Reading substitutions in a minibinder against a NUDIX domain protein

A glutamate sits on a strand of the target, a NUDIX domain-containing protein from Streptomycetaceae, sharing its site with a cysteine, a methionine and a phenylalanine. Facing it is helix 3 of a 64-residue minibinder. All structures and outcomes here come from computation, not experiment.

Target sequence: MTEASQRYRTIVDVLAVLQRSDGRVLLVRRAADAEYAPGLLTVVGGHLEDGETVSAGALREAHEEVGVTVDEENLEFCGLIHYRGEAGGRLGTVFMAQRWQGEPFNAEPDKHTGLVWAQPSQPPADCHPYTAAVLRAFSAGSLYTPVNWAPAATEGHQ

Starting binder: SVRELIERFFEDEEFVDRILSVVEAGGVPLDDIAKYERFFRFLKRNPGKIPTVTPEDFRRFLAQ

Predicted complex (target, then binder):
């Protein structure tokens, strides 16, 4: 095996929390046949791509998914969600904006079925758990939140 | 100043005035600017709370 193939690698997500003046944030509903999070609500975002910074990726995803243009001066870094799901660990880079150009719409109708505005302090029950964690950490003002990272087990009781 | 710190998070002058009033009435010495910044981030991300936040809410937040 090469040295590069032996190093741990993780998925990096670029997440854009678009918040309007009433405090609600924009979520997208995944298509019922989606491979990831079918039928569930997710925050605007996707994977970091080769050749971009995480902030540039968040801007790109906001435009691709919901058709808005966020100027970099209006983009704020919020923190990291270090999430462990069934497919392994991922690092979510969370950005927010309260100002943008354009009205959000479903710009990826093959992947999403609609948009939902939700209070981040009370994530909808049909959010993917990762999205729920993002929303709770965002609402609390947290900078770093590990989710589902269990240390060595403590002797358990039933 | 505290006002200048608040203005780094908020452009709405009514919100700035409101938050400044709450912080000043809270009476907590500014000895850890990061705790104040976390409170302002919390309010920015929960704008519906700004009109009703109290000096006691501020003190309670900082005590966490």
């Amino acid at each position: 095996m090469t040295e590069a193939s032996q190093r741990y690698r993780t998925i990096v997500d670029v997440l854009a929390v678009l918040q309007r003046s009433d405090g609600r944030v924009l979520l997208v509903r995944r298509a019922a046949d989606a491979e990831y999070a079918p039928g569930l609500l997710t925050v605007v975002g996707g994977h970091l791509e080769d050749g971009e910074t995480v902030s540039a990726g968040a801007l790109r995803e906001a435009h691709e998914e919901v058709g808005v243009t966020v100027d970099e001066e209006n983009l704020e870094f919020c923190g990291l969600i270090h999430y462990r799901g069934e497919a392994g660990g991922r690092l979510g880079t969370v950005f927010m904006a309260q100002r943008w150009q354009g009205e959000p719409f479903n710009a990826e109708p093959d992947k999403h079925t609609g948009l939902v505005w939700a209070q981040p302090s009370q994530p909808p029950a049909d959010c993917h758990p990762y999205t729920a964690a993002v929303l709770r950490a965002f609402s609390a003002g947290s900078l770093y939140t590990p989710v589902n990272w269990a240390p060595a087990a403590t002797e358990g009781h039933q | 100043s505290v006002r200048e710190l608040i203005e780094r998070f908020f452009e709405d002058e009514e919100f700035v005035d409101r938050i400044l009033s709450v912080v000043e009435a809270g009476g907590v010495p500014l000895d850890d600017i990061a705790k104040y910044e976390r409170f302002f981030r919390f309010l920015k991300r929960n704008p519906g709370k700004i009109p009703t936040v109290t000096p006691e809410d501020f003190r309670r937040f900082l005590a966490q």

That glutamate, E76, initially forms salt bridges with the binder's K44 and R45. Each trial alters the best design so far and is compared with it.

1. Can you predict what R38Q, in binder helix 3, does to target engagement? Engagement is predicted to strengthen. The arginine only grazes target G141, whereas glutamine rests against it and hydrogen-bonds to the backbone of target A140. Binder R41 also gains a hydrogen bond to the G141 backbone. A shorter, neutral amide may suit this stretch of main chain, and Q38 is carried forward.

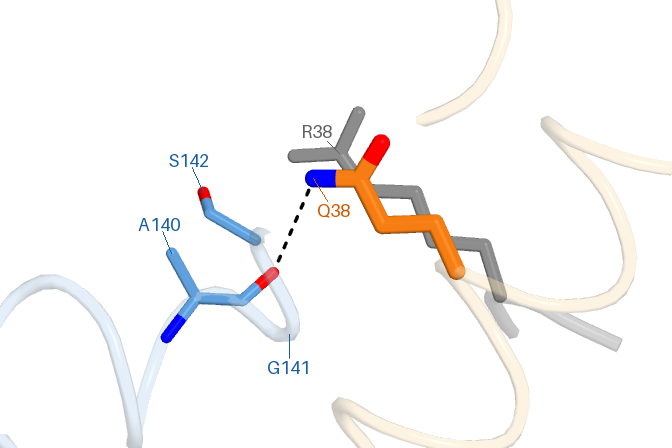
R38Q beside target A140, G141 and S142, with the old side chain in gray, the new one in orange and target residues in blue. These views use one predicted model apiece and draw its polar contacts as dashes; the text follows the consensus of the predictions, so the two can differ.

2. What consequence does R41N, a turn further along, have for binding? Predicted binding becomes much weaker. Arginine bonds to the backbone of target G141 and lies against target L143, but with asparagine the binder cannot be placed reliably. Asparagine may lack the reach for those contacts, and R41 stays.

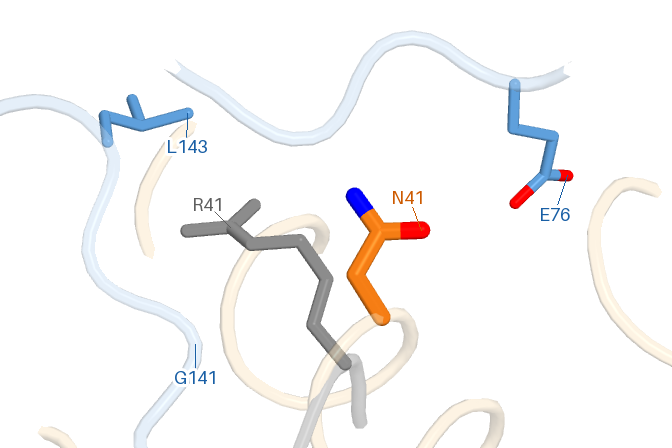
R41N with target E76, G141 and L143.

3. Is E11Y, in a binder loop, good or bad news for binding? It is predicted to be very bad news. A salt bridge with target R99 gives way to simple packing, and binder Q38 and R41 lose their hydrogen bonds to the target backbone. A neutral ring seems a poor replacement for the charge pair, and E11 stays.

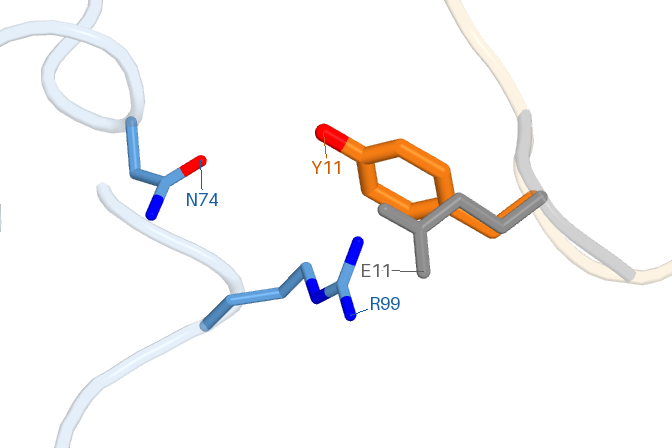
E11Y near target N74 and R99, with the old binder laid onto the new pose.

4. How would you expect K44I, in helix 3, to affect engagement? Computed engagement weakens. Isoleucine keeps the hydrogen bond from its own backbone to target Q98 but cannot form lysine's salt bridge with target E76. Losing that pairing probably contributes, and the substitution is dropped.

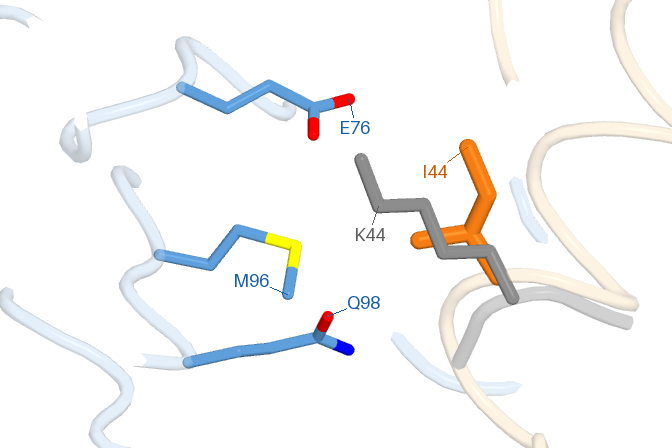
K44I with target E76, M96 and Q98.

5. What does K44R do to binding? Binding is predicted to weaken. Arginine preserves the salt bridge with target E76 and hydrogen-bonds to target Q98, but binder R45 loses its bond to the backbone of target F138. Positive charge alone appears insufficient, perhaps because the broader group disturbs its neighbour. K44 stays.

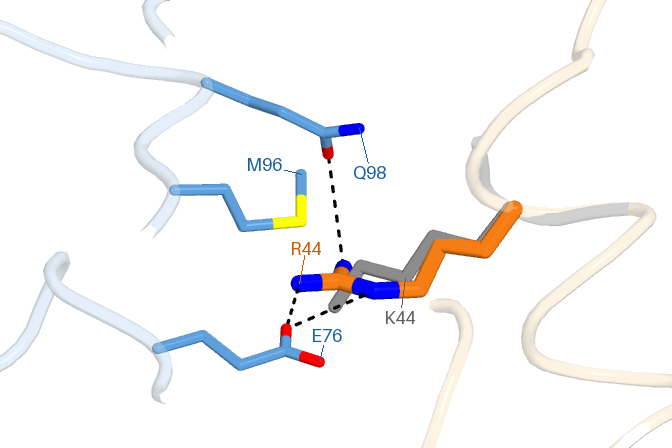
K44R with target E76, M96 and Q98.

6. Is R45V, in helix 3, good or bad news? Bad news, according to the prediction. Valine keeps the bond from its backbone to target Q19 and still touches target F138. It gives up arginine's other links to the target: the E76 salt bridge, the C78 contact and the hydrogen bond to the F138 backbone. The binder also shifts. Valine is probably too short to span these residues and is set aside.

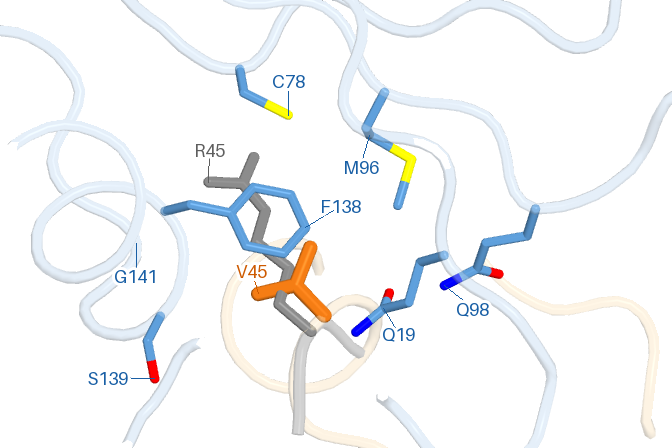
R45V among target Q19, C78, M96 and F138.

7. Can you predict the joint effect of E11Q and K44Y? Engagement is expected to be much weaker. No dependable bound arrangement emerges. The pair removes the charges behind two salt bridges, to target R99 and E76 respectively, which may explain the loss, although neither substitution is tested alone. Both are dropped.

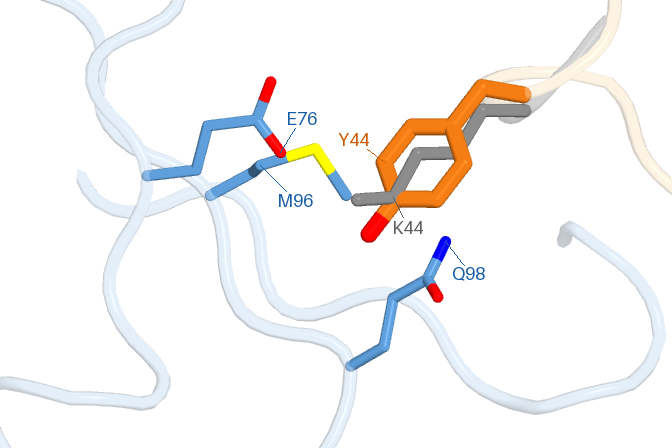
K44Y with target E76, M96 and Q98.

8. What consequence does F42T, in helix 3, have for binding? Modelled binding becomes stronger. Phenylalanine touches target A140, while threonine touches both A140 and G141. Nearby, binder Q38 moves its hydrogen bond to the G141 backbone, and binder R41 loses its own bond there but settles against target E76. Removing the ring may let the helix sit more comfortably, though these mixed changes give no clear cause. T42 is carried forward.

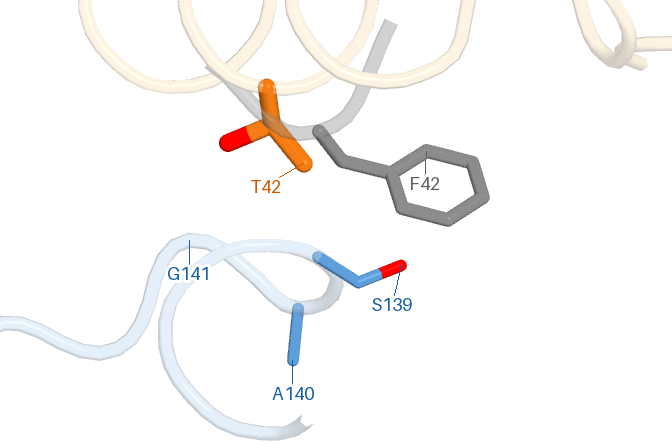
F42T beside target S139, A140 and G141.

9. Are F15K, in helix 2, and R45Y together good or bad news? The prediction is good news. Binder position 15 has no lasting target contact before or after. At 45, tyrosine trades arginine's salt bridge with target E76 for a hydrogen bond and gives up the bond to the backbone of target F138. Its packing on the target widens from C78 and F138 to include E76, M96 and G141. A ring with a polar tip plausibly suits this largely nonpolar patch with an acidic edge, but the credit cannot be divided. Both substitutions are carried forward.

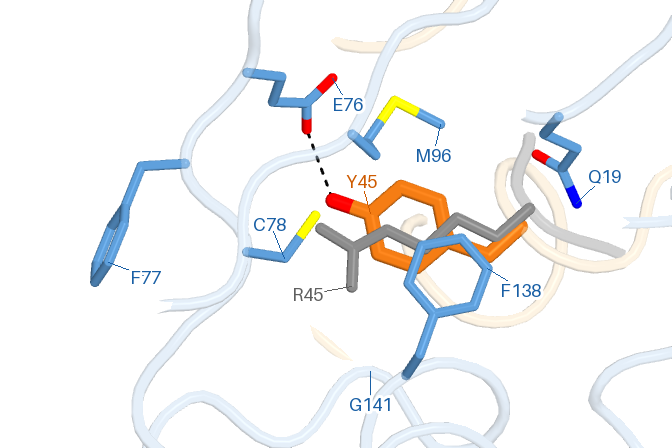
R45Y among target E76, C78, M96, F138 and G141.

10. What would you predict for R41K? Computed engagement falls sharply. Lysine keeps the positive charge, yet the binder has no trustworthy placement. Considering asparagine too, the likely requirement is arginine's long reach and flat guanidinium group, which let it bond to the backbone of target G141 while lying against target L143. R41 stays.

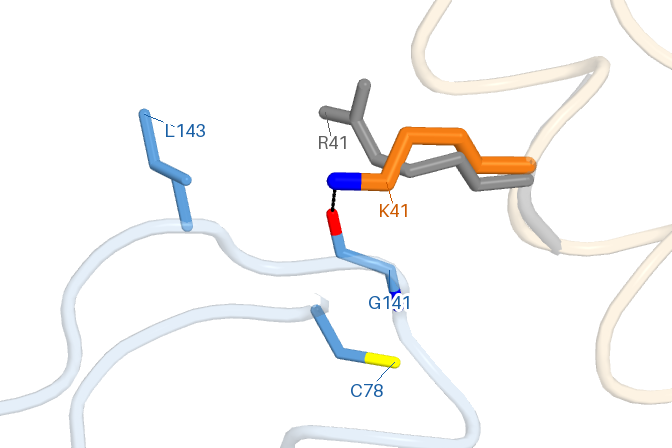
R41K with target C78, G141 and L143.

11. What does Y45W do to binding? Predicted binding becomes much weaker. Tryptophan retains most of tyrosine's contacts, including the hydrogen bond to target E76, though it no longer packs against that residue. In the following binder loop, N46 loses its hydrogen bonds to target S139, and P47 leaves target G23. The larger ring may push this loop away. Y45 stays.

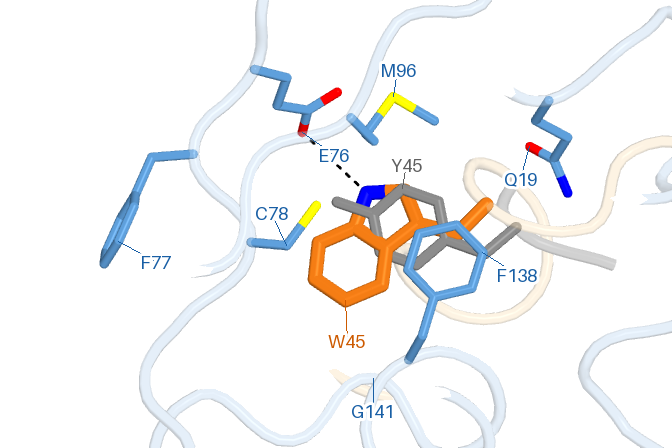
Y45W among target E76, C78, M96 and F138.

12. Is Q38H combined with K44Q good or bad news? Very bad news for predicted binding. The binder's position becomes uncertain. Histidine replaces the amide that bonds to the backbone of target A140, and glutamine removes the charge that pairs with target E76. Either or both could be responsible, and neither is kept.

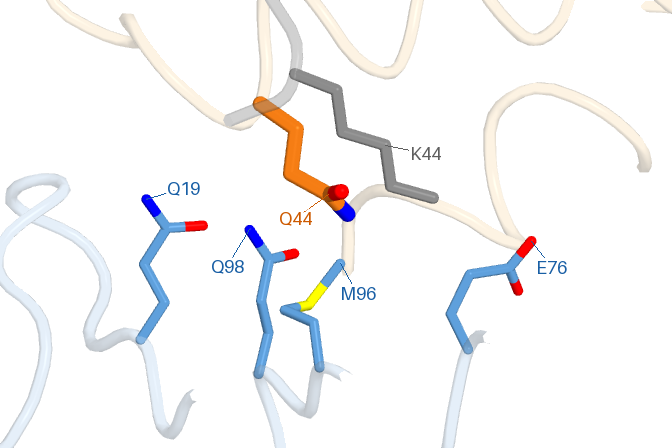
K44Q with target Q19, E76, M96 and Q98.

13. Can you predict the consequence of Y45E? Engagement is expected to weaken greatly. Without a reliable model of the complex, the new contacts are unknown. Glutamate removes the ring that covers target C78, M96 and F138, and would bring a negative charge near target E76, so lost packing and repulsion are both plausible. Y45 stays.

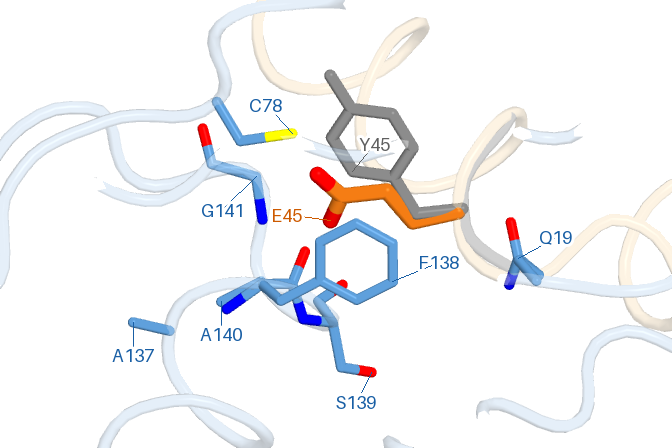
Y45E laid onto the earlier design's pose, near target Q19, C78, F138 and G141.

14. What consequence do Q38D and Y45I have together? Modelled binding becomes much weaker, and no convincing placement is found. Aspartate lacks glutamine's ability to donate a side-chain hydrogen bond to the backbone of target A140. Isoleucine has neither tyrosine's ring nor its hydroxyl for target E76. Their effects cannot be separated, and both are dropped.

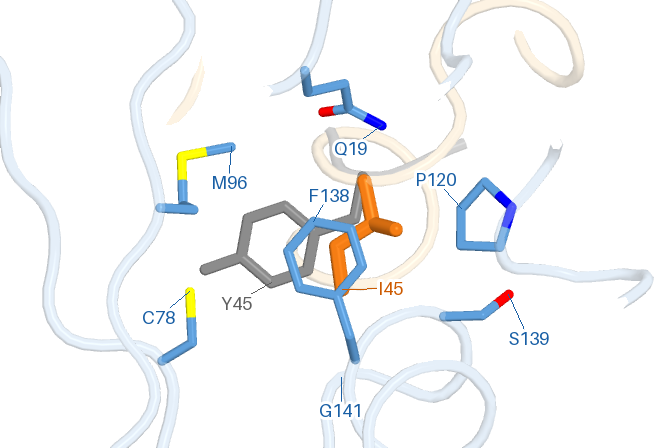
Y45I laid onto the earlier design's pose, near target Q19, C78, M96 and F138.

15. Is R41M good or bad news for binding? The prediction is very bad news, with the binder's position left unresolved. Methionine could in principle lie against target L143, but its side chain cannot donate a hydrogen bond to target G141. With asparagine and lysine also faring badly, this position seems to need arginine's combination of length, shape and hydrogen bonding. R41 stays.

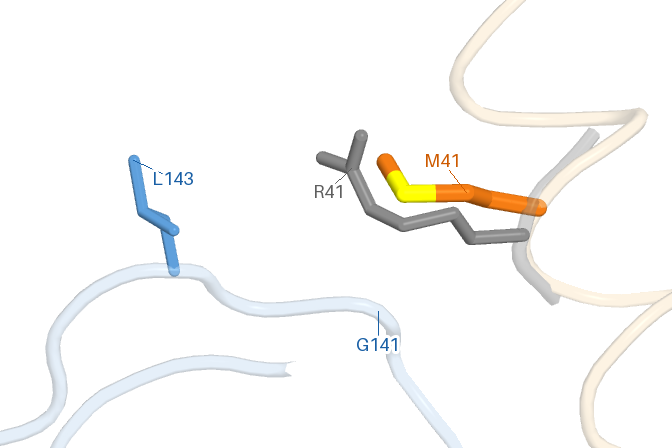
R41M with target G141 and L143.

16. How would you expect T42K to affect engagement? Predicted engagement weakens. Lysine touches target A140 just as threonine does, so the contacts do not explain the difference. T42 stays.

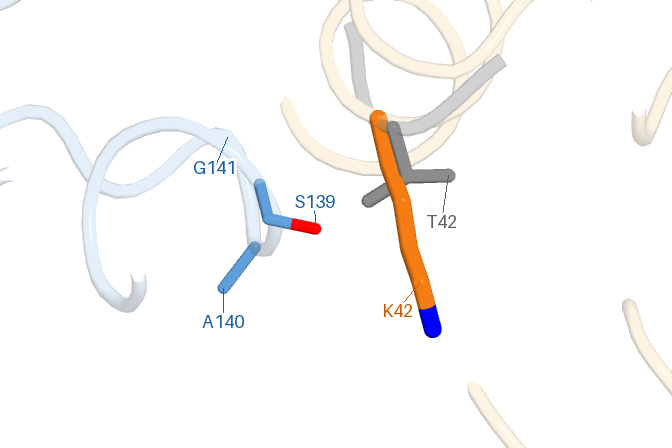
T42K beside target S139, A140 and G141.

17. What do T42M and L62M, the latter in helix 4, do to binding? Computed binding is about the same. Methionine at 42 maintains the contact with target A140, and binder position 62 has no persistent target contact with either side chain. Both seem tolerated, at least together, but neither is adopted.

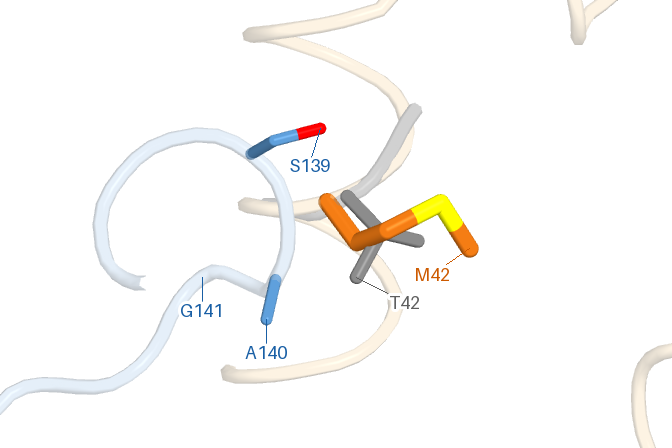
T42M beside target S139, A140 and G141.

The best design overall carries F15K, R38Q, F42T and R45Y. It is predicted to bind far better than the starting design, and its interface is modelled with confidence.

Final binder: SVRELIERFFEDEEKVDRILSVVEAGGVPLDDIAKYEQFFRTLKYNPGKIPTVTPEDFRRFLAQ

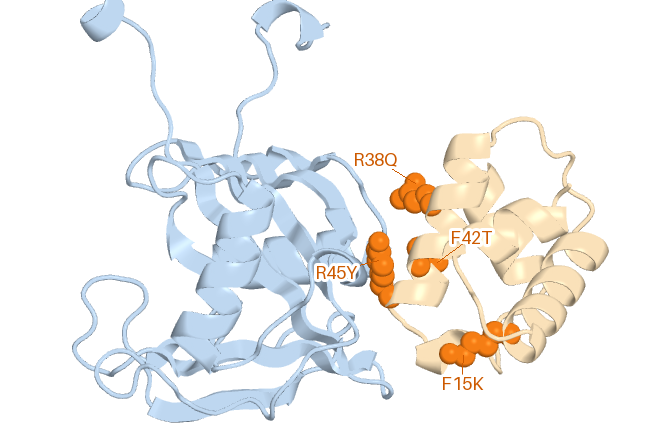
The whole final complex, with the target in pale blue, the binder in pale orange and the side chains that differ from the start as orange spheres.

What, then, does this target want? The predictions favor an interface carried by binder helix 3. At 45 they favor tyrosine, which covers target C78, M96 and F138 while hydrogen-bonding to target E76, although its gain is seen only alongside F15K. They favor glutamine at 38 and arginine at 41 to bond to the target backbone at A140 and G141, and lysine at 44 to pair with E76. Binder position 42 does well with threonine, and apparently methionine, against target A140. Just beyond the helix, binder N46 and P47 should stay in reach of target S139 and G23.

The predictions argue against replacing binder R41 or K44, even with another positive residue, and against phenylalanine or lysine at 42. They also disfavor a small, acidic or oversized side chain at 45, and tyrosine in place of binder E11.